# Refining a minibinder against a cupin domain

The target is a cupin type-2 domain-containing protein from Desulfovibrio subterraneus.

Target sequence: MLNNPFLNSHIALADADICCSEVSWNPHPAFTGVALRHMVTSGHTQGRFSIHLVRVDPGCVLETHNHPDNWEFHSVVSGSARCELDGRITEYAAGVCGVMPQGVAHKVVAGDDGVFILATFVPALL

Starting binder, 65 residues: MSEAEEILQDPNLLLNLQLLFSMFDEDSPYVKAFYAGFSKEDQKILKKFEKEYRRQKREQRKANQ

The predicted pose of the binder on its target:
């Protein structure tokens, strides 16, 4: 069983907590088999950053794309994937991180068990 | 009610639309593919929303500098 502590934990804010289990899964608008929980959003950070738990189902793909207005940081929580970042390939497993500079193309292909990635965007996506 | 109007009035569909525009610029193949599934009338409605949403995001980015 893959250990994913972000499914049922909480996020401490200065004046409240977010219960992670209450954050809904939202399908990715472009990529089949990809869903996000929007854990920390613009409203929490005055637009400075956002943090999303990304689930990529087994064998599914975050197809090649970039983010023209955002830097993105990947923290792999569990599972496995191959990340292609501007032609370099990194094997994702729990604890591996990736830095996606603004405007730089990347692709993520989930392994046989899928992958969970905690993605931070600067500035906030939502 | 048109498909565009349904998206703009449903909180979950609206959030998904906002995510699409936040992740990708207006020239992205993923945004173009999204629009290709709609009538020209619905595209006009959604493009009006996109323009205003992207304007708001630019203002937010300026405020954070």
């Amino acid at each position: 069983m893959l250990n994913n502590p972000f499914l049922n934990s909480h996020i401490a804010l200065a004046d409240a907590d977010i219960c992670c289990s209450e954050v809904s899964w939202n399908p990715h608008p472009a990529f089949t088999g990809v869903a996000l929980r929007h854990m920390v959003t613009s409203g929490h950070t005055q637009g400075r950053f956002s943090i999303h738990l990304v689930r990529v189902d087994p064998g599914c793909v975050l197809e090649t794309h970039n983010h023209p207005d955002n830097w993105e940081f990947h923290s792999v929580v569990s599972g496995s994937a191959r990340c292609e970042l501007d032609g370099r390939i990194t094997e994702y497993a729990a604890g591996v991180c990736g830095v996606m500079p603004q405007g730089v193309a990347h692709k993520v292909v989930a392994g046989d068990d899928g992958v969970f990635i905690l993605a931070t965007f600067v500035p906030a996506l939502l | 009610m048109s498909e565009a109007e349904e998206i703009l009035q449903d909180p979950n569909l609206l959030l998904n639309l906002q995510l699409l525009f936040s992740m990708f610029d207006e020239d992205s193949p993923y945004v173009k593919a999204f629009y290709a599934g709609f009538s020209k009338e619905d595209q006009k409605i959604l493009k009006k929303f996109e323009k205003e949403y992207r304007r708001q995001k630019r203002e937010q980015r300026k405020a954070n500098q």

The site consists mostly of target loops. Helix 2 of the binder lies against target H28, P29, H67, L125 and L126. The following loop and helix 3 bring binder F24 and Y30 against target A30 and F31, while helix 4 reaches target Q46, G47, D69 and P123 through L125.

All structures and outcomes here come from computation, not from measurement. Each round makes one or more swaps in the running best, and only swaps from a round that improves on it are carried forward.

## The end of helix 2 and the adjoining loop

Round 1. Consider F24Y, in a binder loop where phenylalanine rests against target H28, A30, F31 and H65. Relative to the starting design, predicted affinity is sharply lowered. The binder can no longer be placed reliably on the target. Tyrosine adds only a hydroxyl, which suggests that this niche lacks either the room or a hydrogen-bond partner for it.

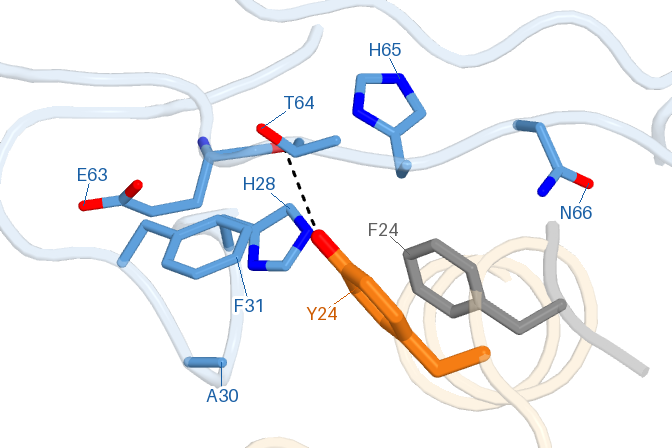
F24Y beside target H28, A30, F31 and H65, with the old side chain gray, the new one orange and target residues blue. Only one of the repeated predictions is pictured each time, with dashes for its possible hydrogen bonds; the discussion ignores those that don't recur across predictions.

Round 2. Binder M23, in helix 2, touches target H28, P29, H67 and L125, and its backbone hydrogen-bonds to H67. M23L seems to enhance predicted affinity, and it joins the running best. Leucine keeps these interactions except the packing against H67, so the contacts alone do not explain the gain. Being less flexible than methionine, it may give up less freedom on binding.

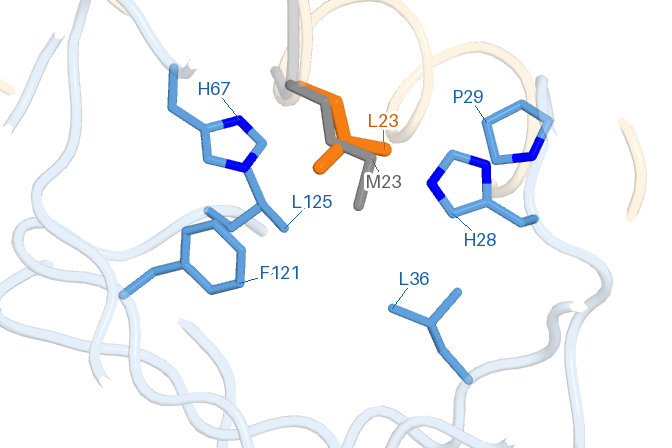
M23L among target H28, P29, H67, F121 and L125.

Round 3. L23N replaces that leucine, which meets target H28, P29 and L125, while R61K replaces a helix 4 arginine that lies on target P123 and forms a salt bridge with D69. It would seem that the pair leaves predicted affinity far lower. No dependable complex emerges. Burying a polar amide at position 23 is a plausible cost, although neither swap is tested alone.

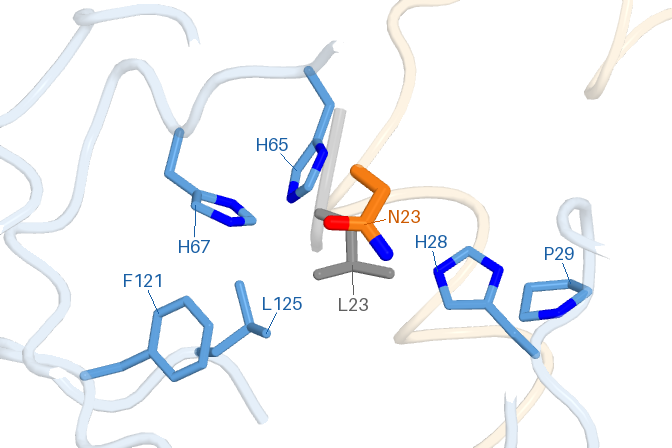
L23N with target H28, P29, H67 and L125.

Round 4. L23V changes the same leucine, together with K57R and Q60R in helix 4. Binder K57 hydrogen-bonds to the backbone of target A124 and L125, and binder Q60 to target S42. By prediction, these swaps may render the binder much less potent at binding than the running best.

Valine touches only target H67. Binder R57 pairs with target D69 and bonds to the L125 backbone, while binder R60 merely grazes target S42. Binder F24, Y30 and R61 also lose interactions with target H65, T64 and P123, respectively. The shorter valine may unseat its neighbors, but the arginines could contribute.

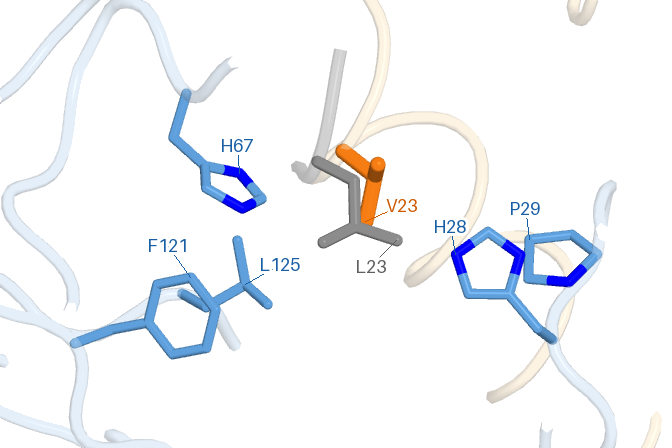
L23V with target H28, P29, H67, F121 and L125.

## Around the target's C-terminal loop

Round 5. Consider Y53Q, where the helix 4 tyrosine only brushes target L125 and L126. Relative to the running best, modelled affinity is neither appreciably raised nor lowered, and the tyrosine stays. Glutamine makes no lasting contact with the target, so the ring probably contributes little to the interface.

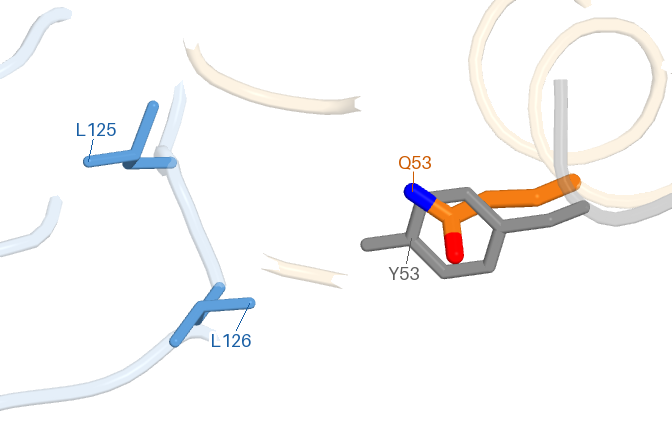
Y53Q near target L125 and L126.

Round 6. Q18F, F24L and R61K come together. Binder Q18, in helix 2, skims target L126; binder F24 nestles against target H28, A30, F31 and H65; and binder R61 meets target D69 and P123. The combination seems to diminish predicted affinity greatly. Its binding arrangement is uncertain. Losing the flat ring at position 24 is a likely cause, given the sensitivity seen in round 1, but the effects cannot be separated.

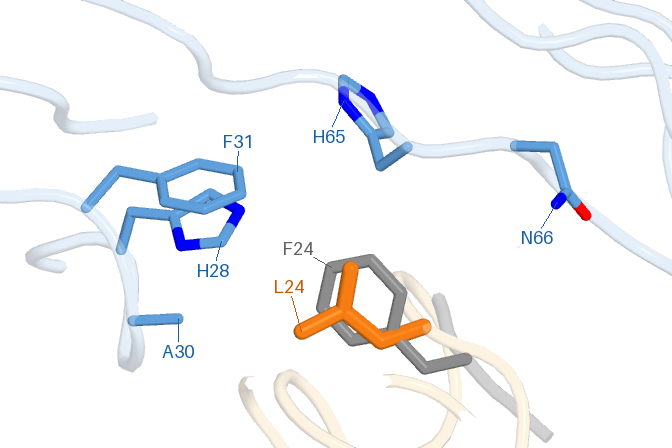
F24L beside target H28, A30, F31 and H65.

Round 7. K57R now comes alone, replacing the lysine that bonds to the backbone of target A124 and L125. It would seem that this leaves computed affinity about where it was, so it is not kept. Arginine retains the bond to L125; binder L23 gains packing against target H67, and binder Q60 loses its bond to target S42. Either positive side chain can apparently serve the backbone here, making K57R alone an unlikely explanation for round 4.

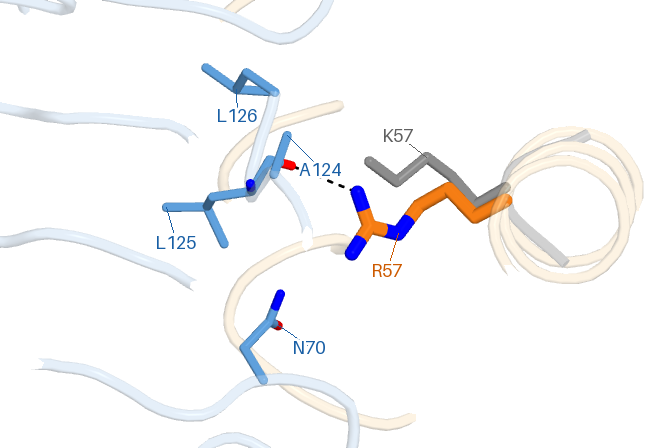
K57R near target N70, A124, L125 and L126.

Round 8. L19R accompanies L23V and K57R. In helix 2, binder L19 covers target P29, H38, L125 and L126, next to binder L23 on target H28, P29 and L125; binder K57 holds the target's C-terminal backbone. These swaps may render the binder far less potent at binding, as modelled. No trustworthy placement is found. A charge in this largely nonpolar patch, a shortened residue 23, or both could be responsible.

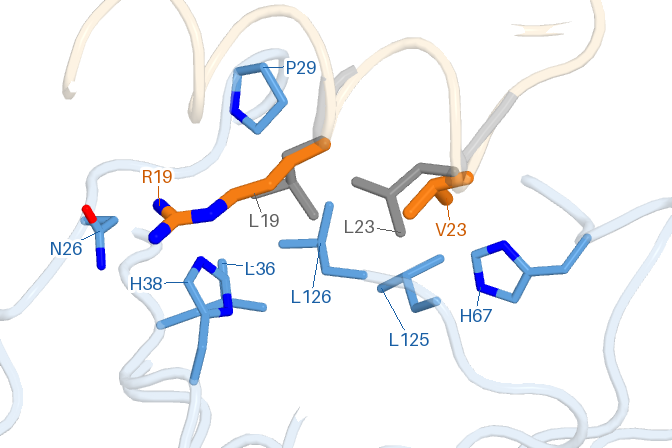
L23V and L19R laid onto the earlier design's pose, with target P29, H38, H67, L125 and L126.

Round 9. Consider L19V, K57R and N64L. Binder L19 and K57 have the contacts just described, and binder N64, near the end of helix 4, hydrogen-bonds to the backbone of target Q46. Relative to the running best, predicted affinity is raised, and all three swaps are carried forward.

Valine keeps contact with target P29 and L126, arginine bonds to the backbone of target A124 and L125, and the new leucine settles against target G47 and P123. Binder L23 gains packing against target H67, while binder Q60 releases target S42. Trading a possibly exposed hydrogen bond for nonpolar packing at position 64 may help, but no single swap can take the credit.

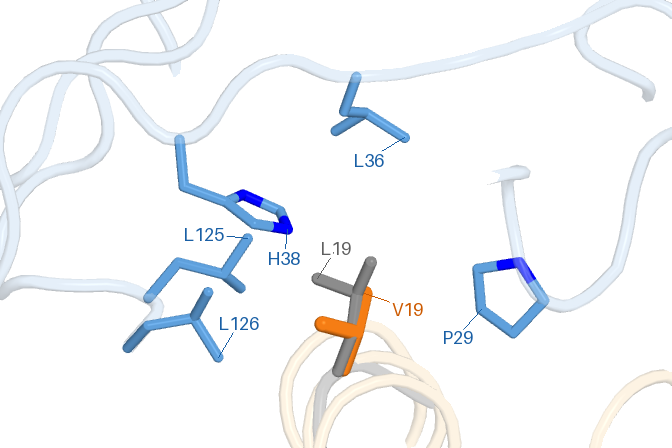
L19V among target P29, H38, L125 and L126.

Round 10. Binder R61 lies along target D69 and P123, forming a salt bridge with the aspartate. R61I seems to leave predicted affinity intact, and the arginine stays. Isoleucine still touches both residues. Binder R57 gains a salt bridge to target D69 and a hydrogen bond to N70, which may compensate, while binder N16 loses its bond to the backbone of target P27.

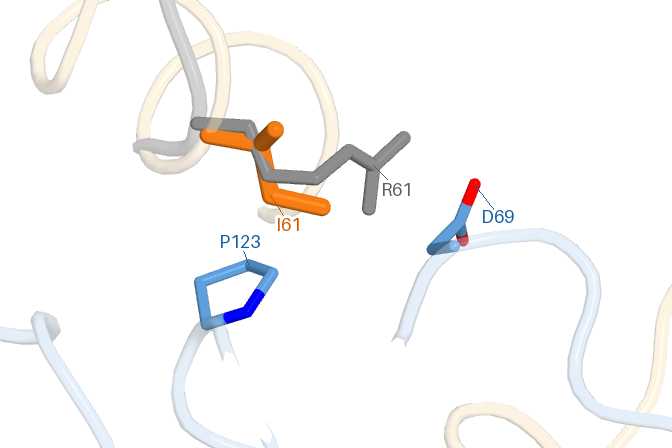
R61I beside target D69 and P123.

## Helix 2 and the target's proline-containing loop

Round 11. V19L, L23E and L64Q are combined. Binder V19 touches target P29 and L126; binder L23 now meets target H28, P29, H67, F121 and L125; and binder L64 covers target G47 and P123. It would seem that the swaps leave expected affinity far lower.

Glutamate hydrogen-bonds to target H28 but loses P29, F121 and the backbone bond to H67. Glutamine gives up target P123 and bonds to the Q46 backbone. Binder L19 regains target L125, and binder L15 reaches target H38. Since leucine at 19 was tolerated earlier, the likelier costs are stripping water from a carboxylate and losing packing at 64.

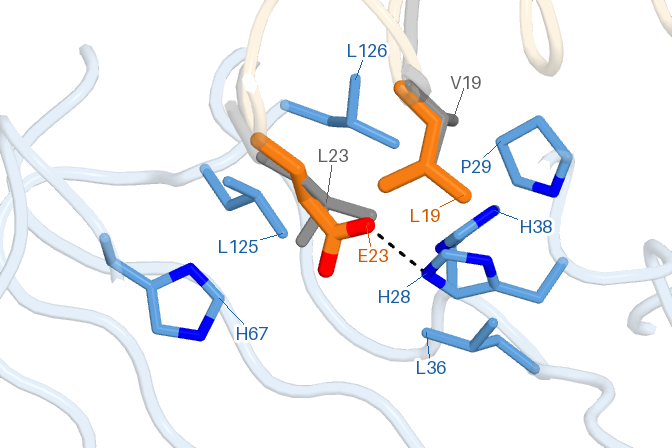
L23E and V19L with target H28, P29, H67, L125 and L126.

Round 12. Binder N16, in helix 2, leans on target P29 and bonds to the backbone of P27. N16K may render the binder about equally potent in predicted binding, and it is not retained. Lysine keeps the P29 contact without the hydrogen bond, suggesting that this bond is dispensable.

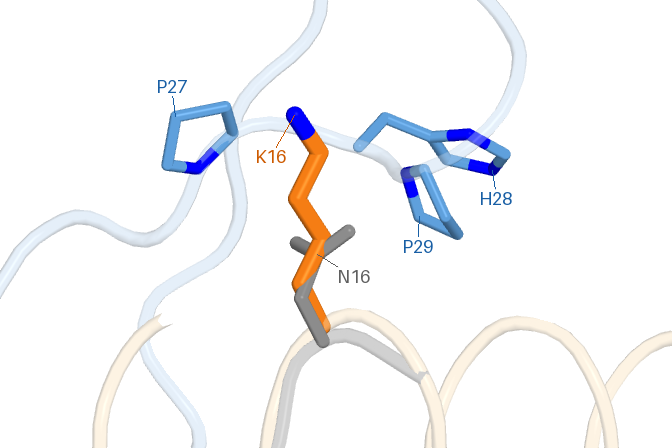
N16K near target P27, H28 and P29.

Round 13. Consider L20Y with F24L. Binder L20, in helix 2, sits on target P29, and binder F24 on target H28, A30, F31 and H65. Relative to the running best, computed affinity is greatly lowered. The complex is too uncertain for contacts to be read. As in round 6, the missing phenyl ring may matter, though a bulky tyrosine could also fit poorly against the proline.

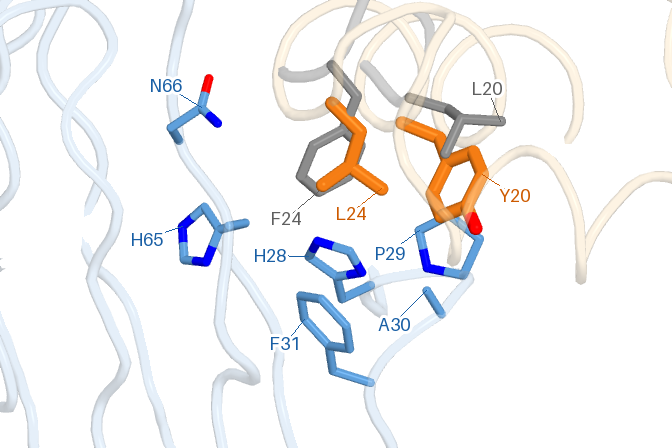
F24L and L20Y with target H28, P29, A30, F31 and H65.

Round 14. Binder Q18 makes only glancing contact with target L126. Q18K seems to leave modelled affinity essentially unchanged, and the glutamine stays. Lysine is similarly peripheral, which probably explains the tolerance, although binder R57 loses its bond to the backbone of target A124.

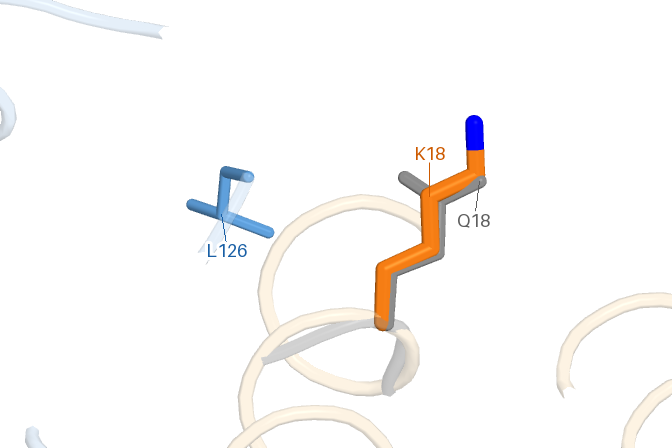
Q18K near target L126.

Round 15. L20I replaces the leucine on target P29 with its isomer. It would seem that this leaves predicted affinity far lower. Isoleucine still touches the proline, but binder N16 and L23 no longer do, and N16 loses its bond to target P27. Branching closer to the backbone may alter how helix 2 sits against this loop, so matching hydrophobicity appears not to be enough.

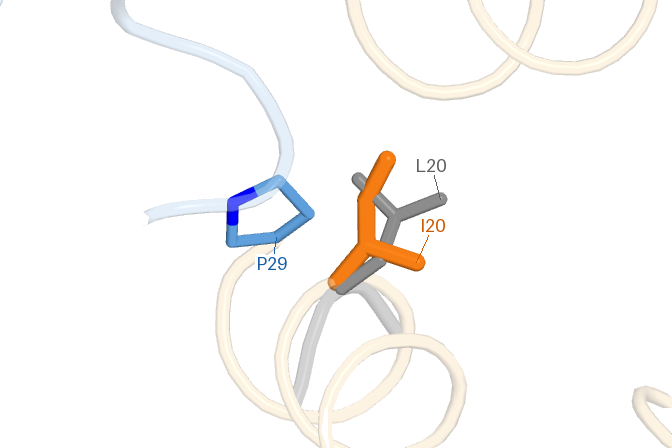
L20I beside target P29.

## The rim and its neighboring core

Round 16. D25L changes a binder loop aspartate resting on target P68, and L64Q changes the leucine on target G47 and P123. Together they may render the binder much less potent in computed binding. The new leucine still meets P68, but glutamine retains only G47. Binder R61 also leaves target P123, and binder R57 loses its bond to target A124. Helix 4 may be loosened, though a changed loop conformation could matter too.

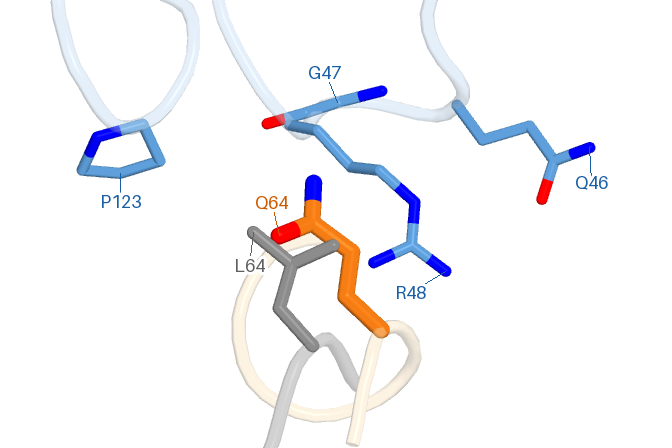
L64Q near target Q46, G47, R48 and P123.

Round 17. Consider L20I, L23H and L64K. These binder leucines contact, respectively, target P29; the target patch of H28, P29, H67, F121 and L125; and target G47 and P123. Relative to the running best, predicted affinity is steeply lowered. No convincing bound structure results. L20I is damaging alone, so this round says little about histidine or lysine individually.

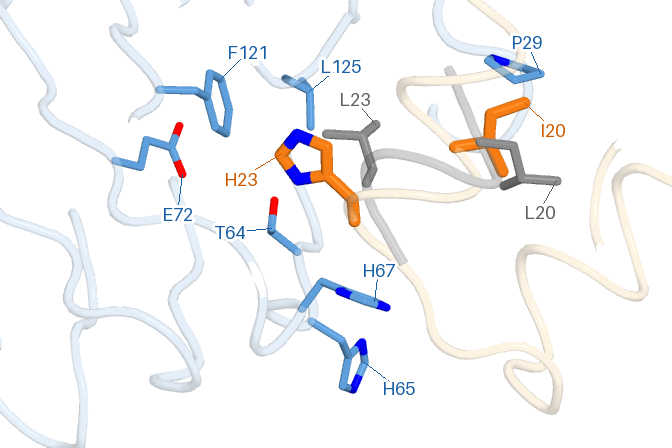
L23H and L20I with target P29, H65, H67, F121 and L125.

Round 18. D25S replaces the aspartate on target P68, and A33K replaces a helix 3 alanine with no persistent target contact. It would seem that the pair leaves predicted affinity higher, and both are kept. Serine only grazes P68 and lysine finds no steady partner, so the contacts do not explain the gain. Altered loop geometry or a more positive net charge might contribute.

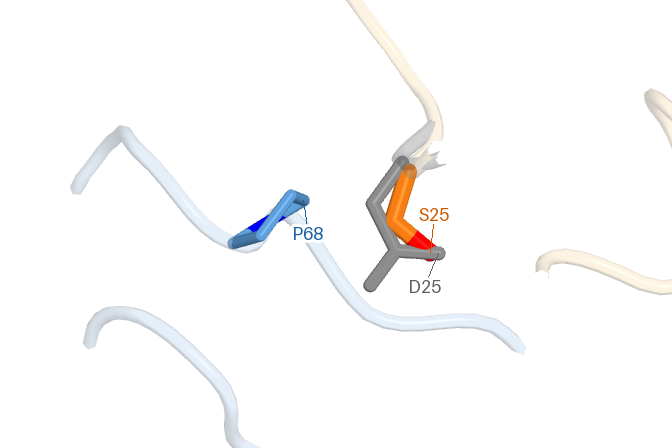
D25S beside target P68.

## The whole interface

The best design overall comes from round 18 and carries L19V, M23L, D25S, A33K, K57R and N64L. It is predicted to bind far better than the start, with a confidently modelled interface.

Final binder: MSEAEEILQDPNLLLNLQVLFSLFSEDSPYVKKFYAGFSKEDQKILKKFEKEYRRQRREQRKALQ

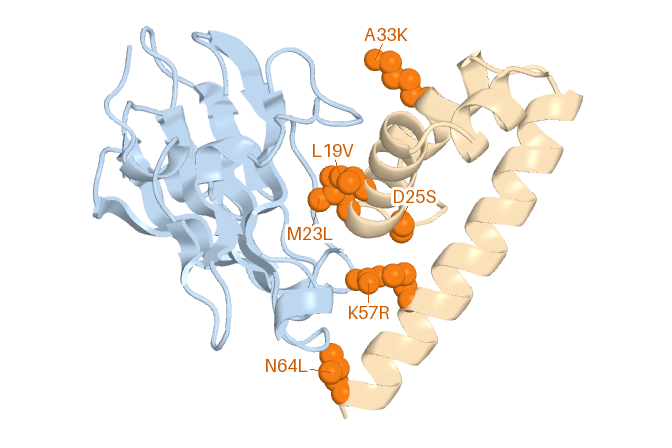
The final complex, with the target pale blue, the binder pale orange and side chains that differ from the start as orange spheres.

The predictions favor a closely fitted nonpolar core: binder L20 on target P29, binder L23 among target H28, P29, H67, F121 and L125, and binder F24 against target H28, A30, F31 and H65. Valine or leucine serves at binder position 19. Binder S22 and Y30 add packing and hydrogen bonds to the target backbone, but were never varied.

On helix 4, the favored design has a positive hydrogen-bond donor at 57, a side chain at 61 that reaches target P123 (arginine or isoleucine), and leucine at 64. Binder positions 16, 18 and 53 tolerate the polar swaps tried, and S25 and K33 are favored as a pair.

The clearest swaps to avoid are F24Y and L20I, each very costly alone in the predictions. With less certainty, because they appear only in combinations, the predictions also disfavor valine or polar residues at 23, leucine at 24, arginine at 19 and glutamine at 64.